A binder for this site on endonuclease MutS2 from Hyphomicrobiales faced a problem of mixed chemistry. The site centres on a helix where alanines and a glycine lie among larger hydrophobic side chains, with a glutamate toward one end and an arginine toward the other. Covering such a surface means fitting its shallow nonpolar middle while accommodating charges of both signs.

Target sequence: MRTALRRGSRSVDASIDLHGMRQAEAHAALIGFLHRSRAAGHAVVLVVTGKGGGGGDPYAERGVLRRSVPHWLQLPELRPLVVGFEEAAHHHGGGGALYIRLRRR

Starting minibinder, 76 residues: SAETMVRIIEEKAKNPTEFRIDTMFEVLVALYYAAPNSEPFKRGLKVLSEVLKNGGKLSPIAERIYQEFLKLVAAN

Computed backbone of the complex, before any changes:
Amino acid sequence: MRTALRRGSRSVDASIDLHGMRQAEAHAALIGFLHRSRAAGHAVVLVVTGKGGGGGDPYAERGVLRRSVPHWLQLPELRPLVVGFEEAAHHHGGGGALYIRLRRR
Amino acid sequence: SAETMVRIIEEKAKNPTEFRIDTMFEVLVALYYAAPNSEPFKRGLKVLSEVLKNGGKLSPIAERIYQEFLKLVAAN
């Protein structure tokens, strides 16, 4: 089970793409996504942060969401929902997405 | 903050593509958990409801979860 989660062949119950969002928008969307995913009984979800490549969006700073999301997951408002998380180490940039294991309700 | 969240919802409502409507729903859920039954939450719920009433569509997955969310809100 855990080996499959680390090989990039894993299935996820839901995903959200935060890239291109401003920090405040991405943070709020992440909170909502994790709450509704946990309420739906999902076990593993994917959060796409991007590596900062969005073209001309002045708010899509390189790596800001990638660095911020791990920090937000450890804050008190989200930590109770999260068992763990890891970077998606698959073909198109392991720093551009996170797998998140959700605590069961 | 709750006011920040509802302002995001209101901004997305100005150009309600499917992705932006899904984002409105995500933020509304966050707002519910941060400040249930607050003025900003009631405002956000009204804005999303109006967008959907006027022909906006959530993605199929978000739509199912939205209907369950409405039941949760009504029970509280």
């Amino acid at each position: 089970m855990r080996t499959a989660l680390r090989r990039g062949s894993r299935s996820v119950d839901a995903s959200i793409d935060l890239h291109g969002m401003r920090q405040a928008e991405a943070h709020a969307a992440l909170i909502g996504f994790l709450h509704r995913s946990r309420a739906a009984g999902h076990a593993v979800v994917l959060v796409v942060t991007g590596k900062g490549g969005g073209g001309g969006d002045p708010y899509a700073e390189r790596g800001v969401l990638r660095r911020s999301v791990p920090h937000w997951l450890q804050l008190p408002e989200l930590r109770p929902l999260v068992v763990g998380f890891e970077e998606a180490a698959h073909h198109h940039g392991g720093g551009g997405a996170l797998y998140i294991r959700l605590r069961r309700r | 903050s709750a006011e920040t969240m509802v302002r995001i919802i209101e901004e997305k409502a100005k150009n309600p593509t499917e992705f932006r409507i899904d984002t409105m729903f995500e933020v509304l859920v966050a707002l519910y958990y941060a400040a249930p039954n607050s003025e900003p939450f009631k405002r956000g719920l009204k804005v999303l409801s109006e967008v959907l009433k006027n022909g906006g569509k959530l993605s199929p997955i978000a739509e199912r979860i939205y209907q369950e969310f409405l039941k949760l809100v009504a029970a509280n």

Every structure and binding outcome described here was computed, not measured. Each round applied mutations to the running best binder, which at first was the starting design.

## Round 1: E26Q and Y33R

The predicted verdict on E26Q with Y33R was far worse binding. Binder E26 had formed a salt bridge with target R36 and a hydrogen bond to the backbone of target F33, while binder Y33 lay against target H35. The variant could not be placed reliably, so neither mutation could be singled out.

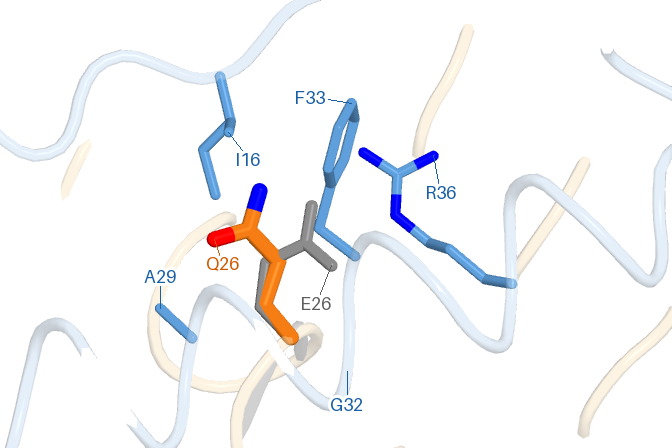
E26Q overlaid on the earlier pose, with the old side chain gray, the new one orange and target I16, A29, G32, F33 and R36 blue. These views use one predicted model apiece and draw its polar contacts as dashes; some don't hold up in repeat predictions, and the text doesn't count them.

## Round 2: I8V and E26K

I8V and E26K rendered the binder far less potent in prediction. Valine shortened a side chain that had touched target E25, and lysine put a positive charge where glutamate had paired with target R36. Repulsion was plausible, though no dependable model of the complex emerged to show it.

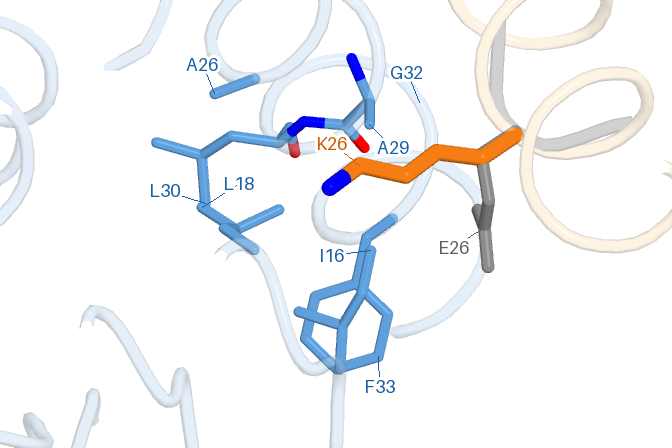
E26K overlaid on the earlier pose, near target I16, A29, G32 and F33.

## Round 3: F19G and A30I

The F19G, A30I variant was predicted to bind far less strongly than the running best, and its placement was uncertain. Glycine removed the ring that had rested on target M21, and it generally destabilizes helices. Isoleucine may have crowded the spot where binder A30 had met target I31.

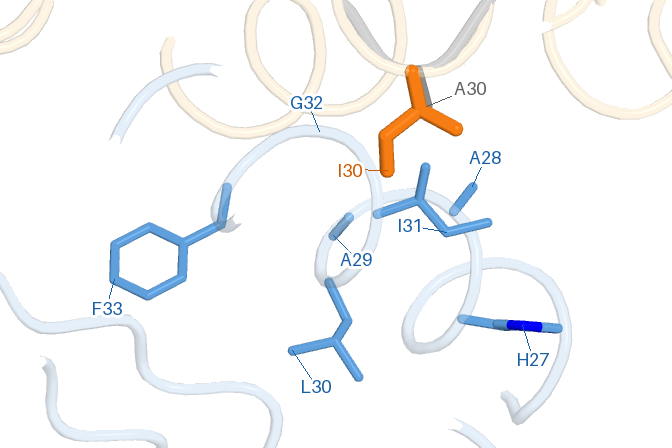
A30I overlaid on the earlier pose, near target A28, I31 and G32.

## Round 4: I8K and E26F

With I8K and E26F, computed binding worsened greatly. Lysine might have paired with target E25, but phenylalanine brought a bulky ring that could not replace the salt bridge to target R36. Without a trustworthy pose, both effects remained conjecture.

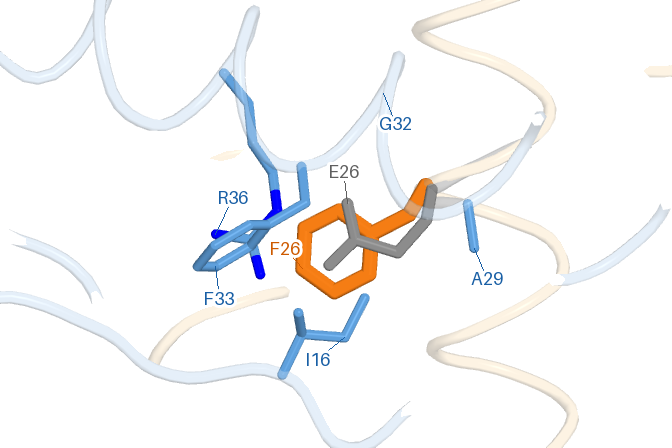
E26F overlaid on the earlier pose, near target I16, A29, F33 and R36.

## Round 5: F19Y and E26I

F19Y and E26I made the binder much weaker in prediction, with no clear binding geometry. Tyrosine added a hydroxyl to the ring beside target M21, and isoleucine removed a polar partner of target R36, perhaps the costlier change. The starting design remained the running best.

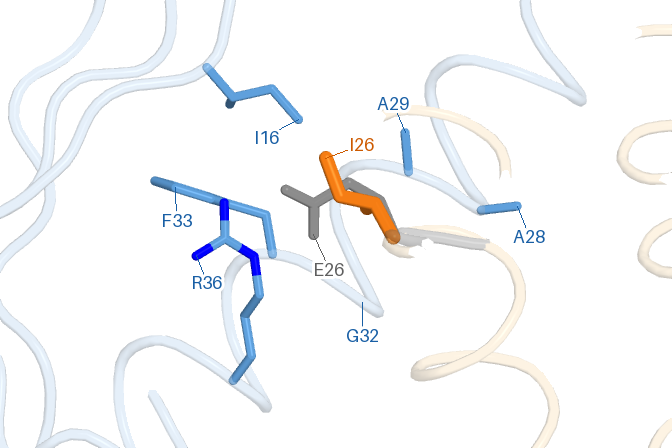
E26I overlaid on the earlier pose, near target I16, A29, F33 and R36.

## Round 6: V27I and I65E

The V27I, I65E variant was predicted to bind more strongly and became the running best. Binder I27 kept valine's contact with target A28. On the binder's fourth helix, E65 replaced nonpolar contact with target R36 by a salt bridge, a plausible but unisolated source of the gain. Binder I8 also reached target A24, while binder E26 lost its packing against R36.

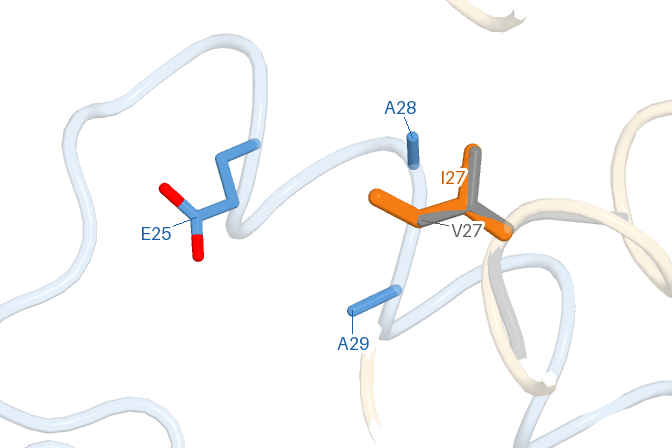
V27I beside target E25, A28 and A29.

## Round 7: I8R and K12H

The computed verdict on I8R with K12H was a steep decline in binding. Binder I8 had touched target A24 and E25, and binder K12 had made a salt bridge with that glutamate. Histidine, shorter and mostly neutral, would probably lose the bridge, but the new contacts could not be modelled with confidence.

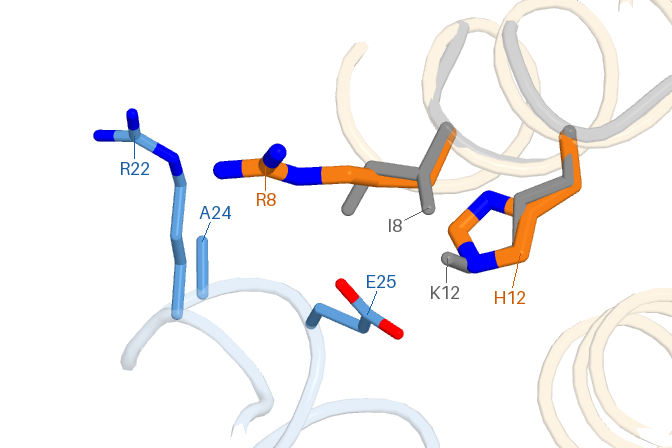
I8R and K12H overlaid on the earlier pose, near target R22, A24 and E25.

## Round 8: F19K and E68R

F19K and E68R rendered the binder more potent in prediction, and both were carried forward. Binder F19 had leaned on target M21, whereas K19 only grazed target D17 and H19. Neither residue at binder position 68 made a lasting contact, and binder E65 lost its bridge to target R36. These contacts did not explain the gain.

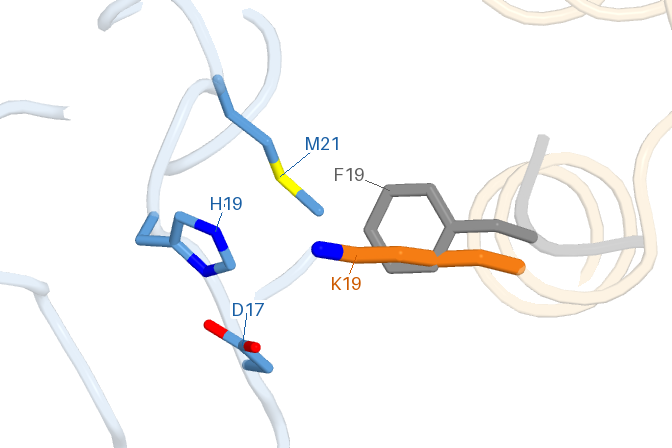
F19K beside target D17, H19 and M21.

## Round 9: I27V and Y33I

The I27V, Y33I variant was expected to bind about as strongly as the running best and was not kept. Valine still covered target A28 and A29, and isoleucine took over tyrosine's contact with target H35, suggesting that a ring was dispensable there. Binder A30 reached target A28 and binder E65 regained its bridge to target R36, without net benefit.

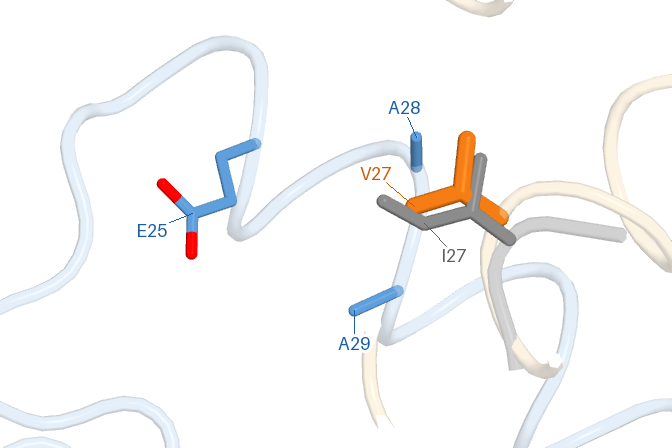
I27V beside target E25, A28 and A29.

## Round 10: E26D, I27V and E65D

With E26D, I27V and E65D, predicted binding improved, and the variant became the running best. Binder D26 gave up target I16 and the backbone hydrogen bond to target F33, but still touched target A29 and F33 and paired with R36. Binder D65 also bridged to that arginine, where E65 had lacked a stable contact. Binder V27 stayed on target A28 and A29.

Elsewhere, binder K19 settled against target D17 and hydrogen-bonded to the backbone of target H19, and binder A30 met target A28. The shorter side chains may together have allowed a closer fit.

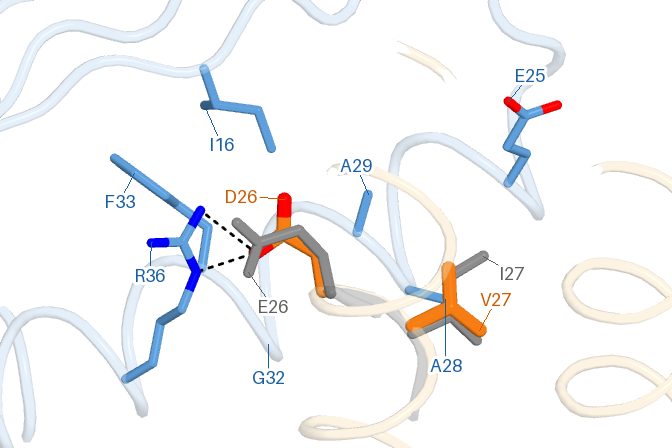
E26D and I27V beside target A28, A29, F33 and R36.

## Round 11: D26N and I61E

D26N and I61E left predicted potency about the same and were not retained. Asparagine kept aspartate's packing and replaced the salt bridge to target R36 with a hydrogen bond, suggesting that a neutral polar group could serve here. Binder I61 had rested on target A14, whereas E61 only brushed it and R36. Binder K19 lost its hold on target D17 and H19.

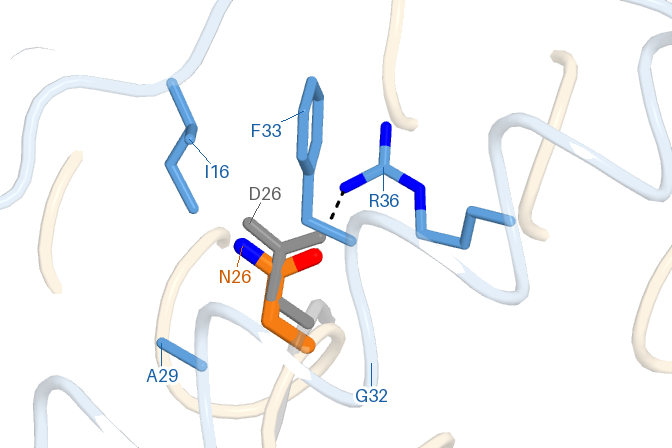
D26N beside target A29, F33 and R36.

## Round 12: V29H and R64T

The V29H, R64T variant was predicted to bind far more weakly than the running best and had no reliable pose. Binder V29 had fitted against target G32 and R36, while binder R64 had no consistent partner. A larger, polar ring crowding the target's glycine seemed the likelier cause.

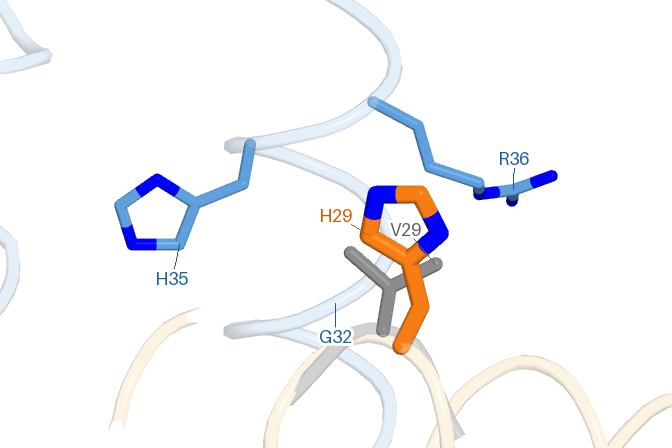
V29H beside target G32, H35 and R36.

## Round 13: Y33N and I61E

Computed binding held steady with Y33N and I61E, so the running best stood. Binder N33 remained against target H35. Binder E61 exchanged isoleucine's contact with target A14 for a salt bridge to target R36 and a hydrogen bond to target H42. Binder V29 lost contact with R36, which may have offset the new bonds.

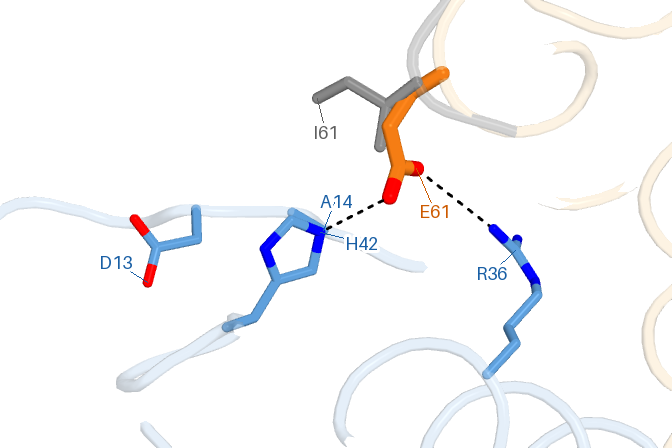
I61E beside target D13, A14, R36 and H42.

## Round 14: A30N and A62K

A30N and A62K made the binder less potent in prediction. Binder N30 still touched target I31 and traded packing against target A28 for a hydrogen bond to its backbone. Binder K62 pressed a positive charge against target R36, which alanine had scarcely reached, so repulsion may have contributed. Packing against target A14 and E25 also diminished.

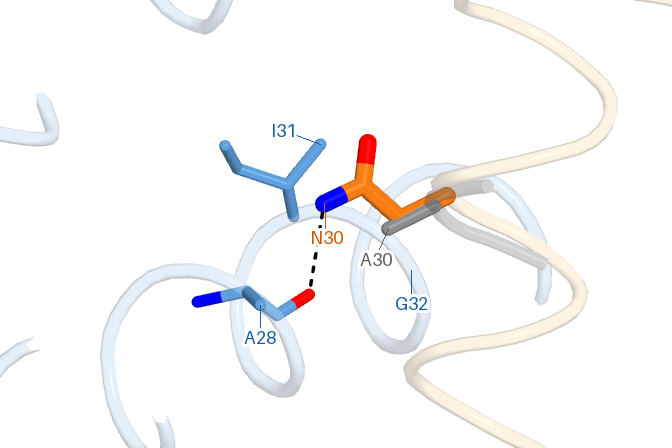
A30N beside target A28, I31 and G32.

## Round 15: D65H and R68L

The D65H, R68L variant was modelled as binding about as well as the running best and was set aside. Histidine replaced aspartate's salt bridge with hydrogen bonds to target R36 and H42 and lay against target R36 and A40, apparently a fair exchange. Leucine preserved arginine's contact with A40, while binder K19 loosened from target D17 and H19.

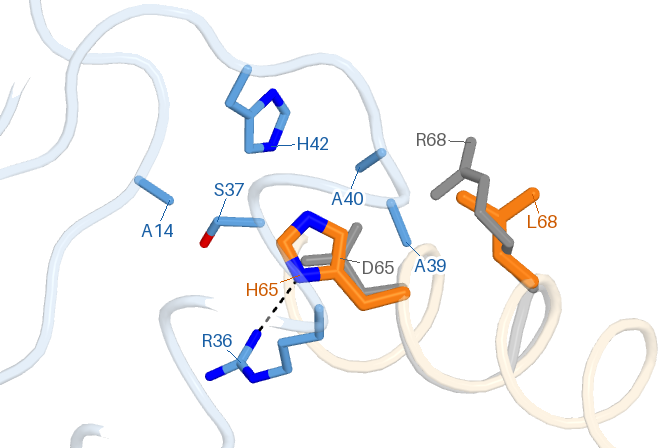
D65H and R68L beside target R36, A39, A40 and H42.

## Round 16: Y33H and I61S

The predicted verdict on Y33H with I61S was little change, and neither was kept. Histidine maintained the contact with target H35. Serine lost isoleucine's contact with target A14 and only skimmed target R36, suggesting that nonpolar packing at binder position 61 contributed little.

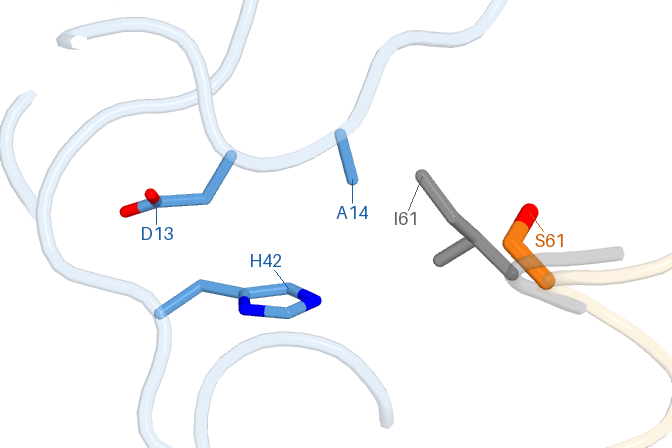
I61S beside target D13, A14 and H42.

## Round 17: T23S, V27E and R68E

T23S, V27E and R68E lowered the binder's predicted potency. Serine retained little of threonine's contact with target M21 and E25, and binder E68 lost arginine's contact with target A40. Binder E27 gave up valine's fit on target A28 and A29 and brought a negative charge near target E25. Lost packing and repulsion could both have contributed.

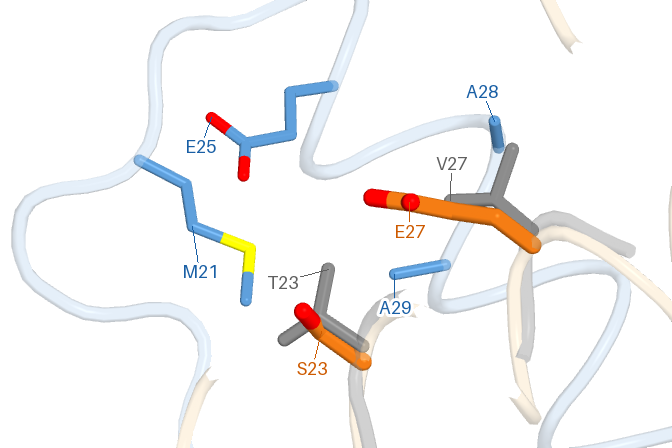
V27E and T23S beside target M21, E25, A28 and A29.

## Round 18: D26S and D65E

The D26S, D65E variant roughly matched the running best in predicted binding and did not replace it. Binder S26 touched target A29 and G32 and hydrogen-bonded to target R36. Binder E65 kept a salt bridge to that arginine and binder D22 gained one, perhaps compensating for the bridge lost at position 26. Binder K19 released target D17 and H19.

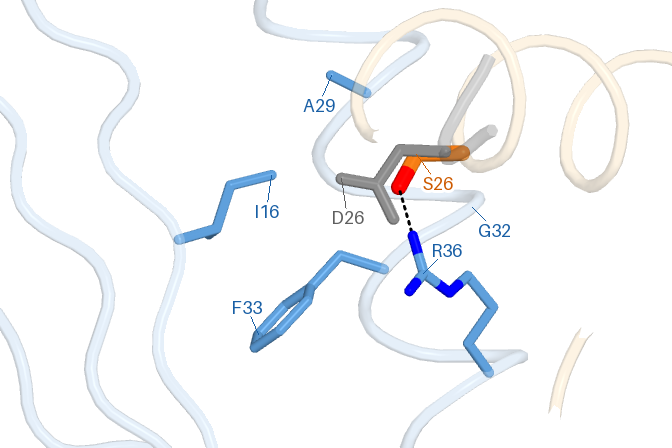
D26S beside target A29, G32, F33 and R36.

## Round 19: D26W and R64H

With D26W and R64H, computed binding worsened. Tryptophan covered target I16, A29 and F33 but lost aspartate's bridge to target R36, while binder position 64 still made no lasting contact. Binder F69 replaced binder F25 against R36, and binder R68 came near its like charge. Poorer surroundings for the target's arginine may have outweighed the added packing.

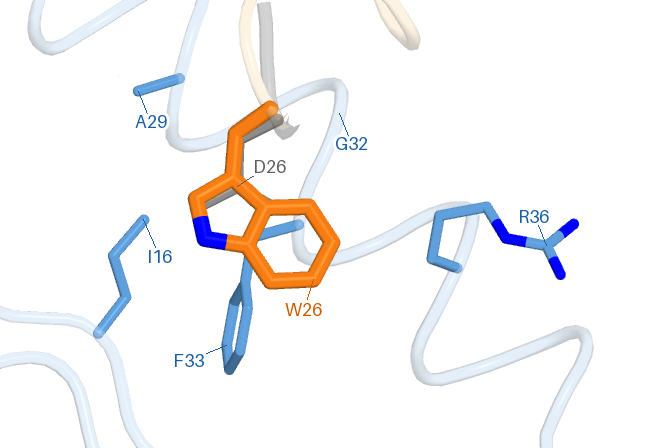
D26W beside target I16, A29, F33 and R36.

## The final design

The best design overall came from round 10 and was predicted to bind far better than the start, with a confidently modelled interface. It carried F19K, E26D, I65D and E68R, position 27 having returned to valine.

Final sequence: SAETMVRIIEEKAKNPTEKRIDTMFDVLVALYYAAPNSEPFKRGLKVLSEVLKNGGKLSPIAERDYQRFLKLVAAN

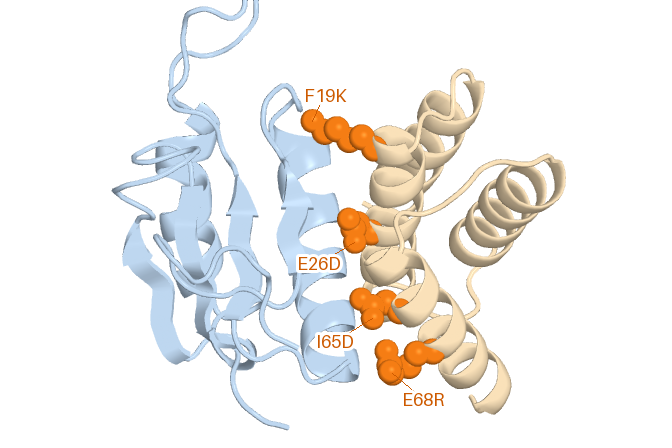
The final complex, with the target pale blue, the binder pale orange and side chains that differ from the start as orange spheres.

The predictions favored polar partners for target R36 at binder positions 26 and 65. The best design had aspartate at both, although variants with asparagine or serine at 26, or histidine or glutamate at 65, did about as well. They also favored compact nonpolar residues at binder positions 27, 29 and 30, over target A28, A29, I31 and G32. At the edges, binder I8 and K12 met target E25, and binder K19 paired with target D17. Binder positions 33 and 61 accepted varied side chains.

The predictions disfavored variants with large hydrophobic residues at binder position 26, added bulk at 29 or 30, a basic residue at 8, added positive charge beside target R36, or negative charge beside target E25. Polarity at 26 was no guarantee either, since the glutamine variant fared badly. Because every round combined mutations, these preferences remained inferences about the individual positions.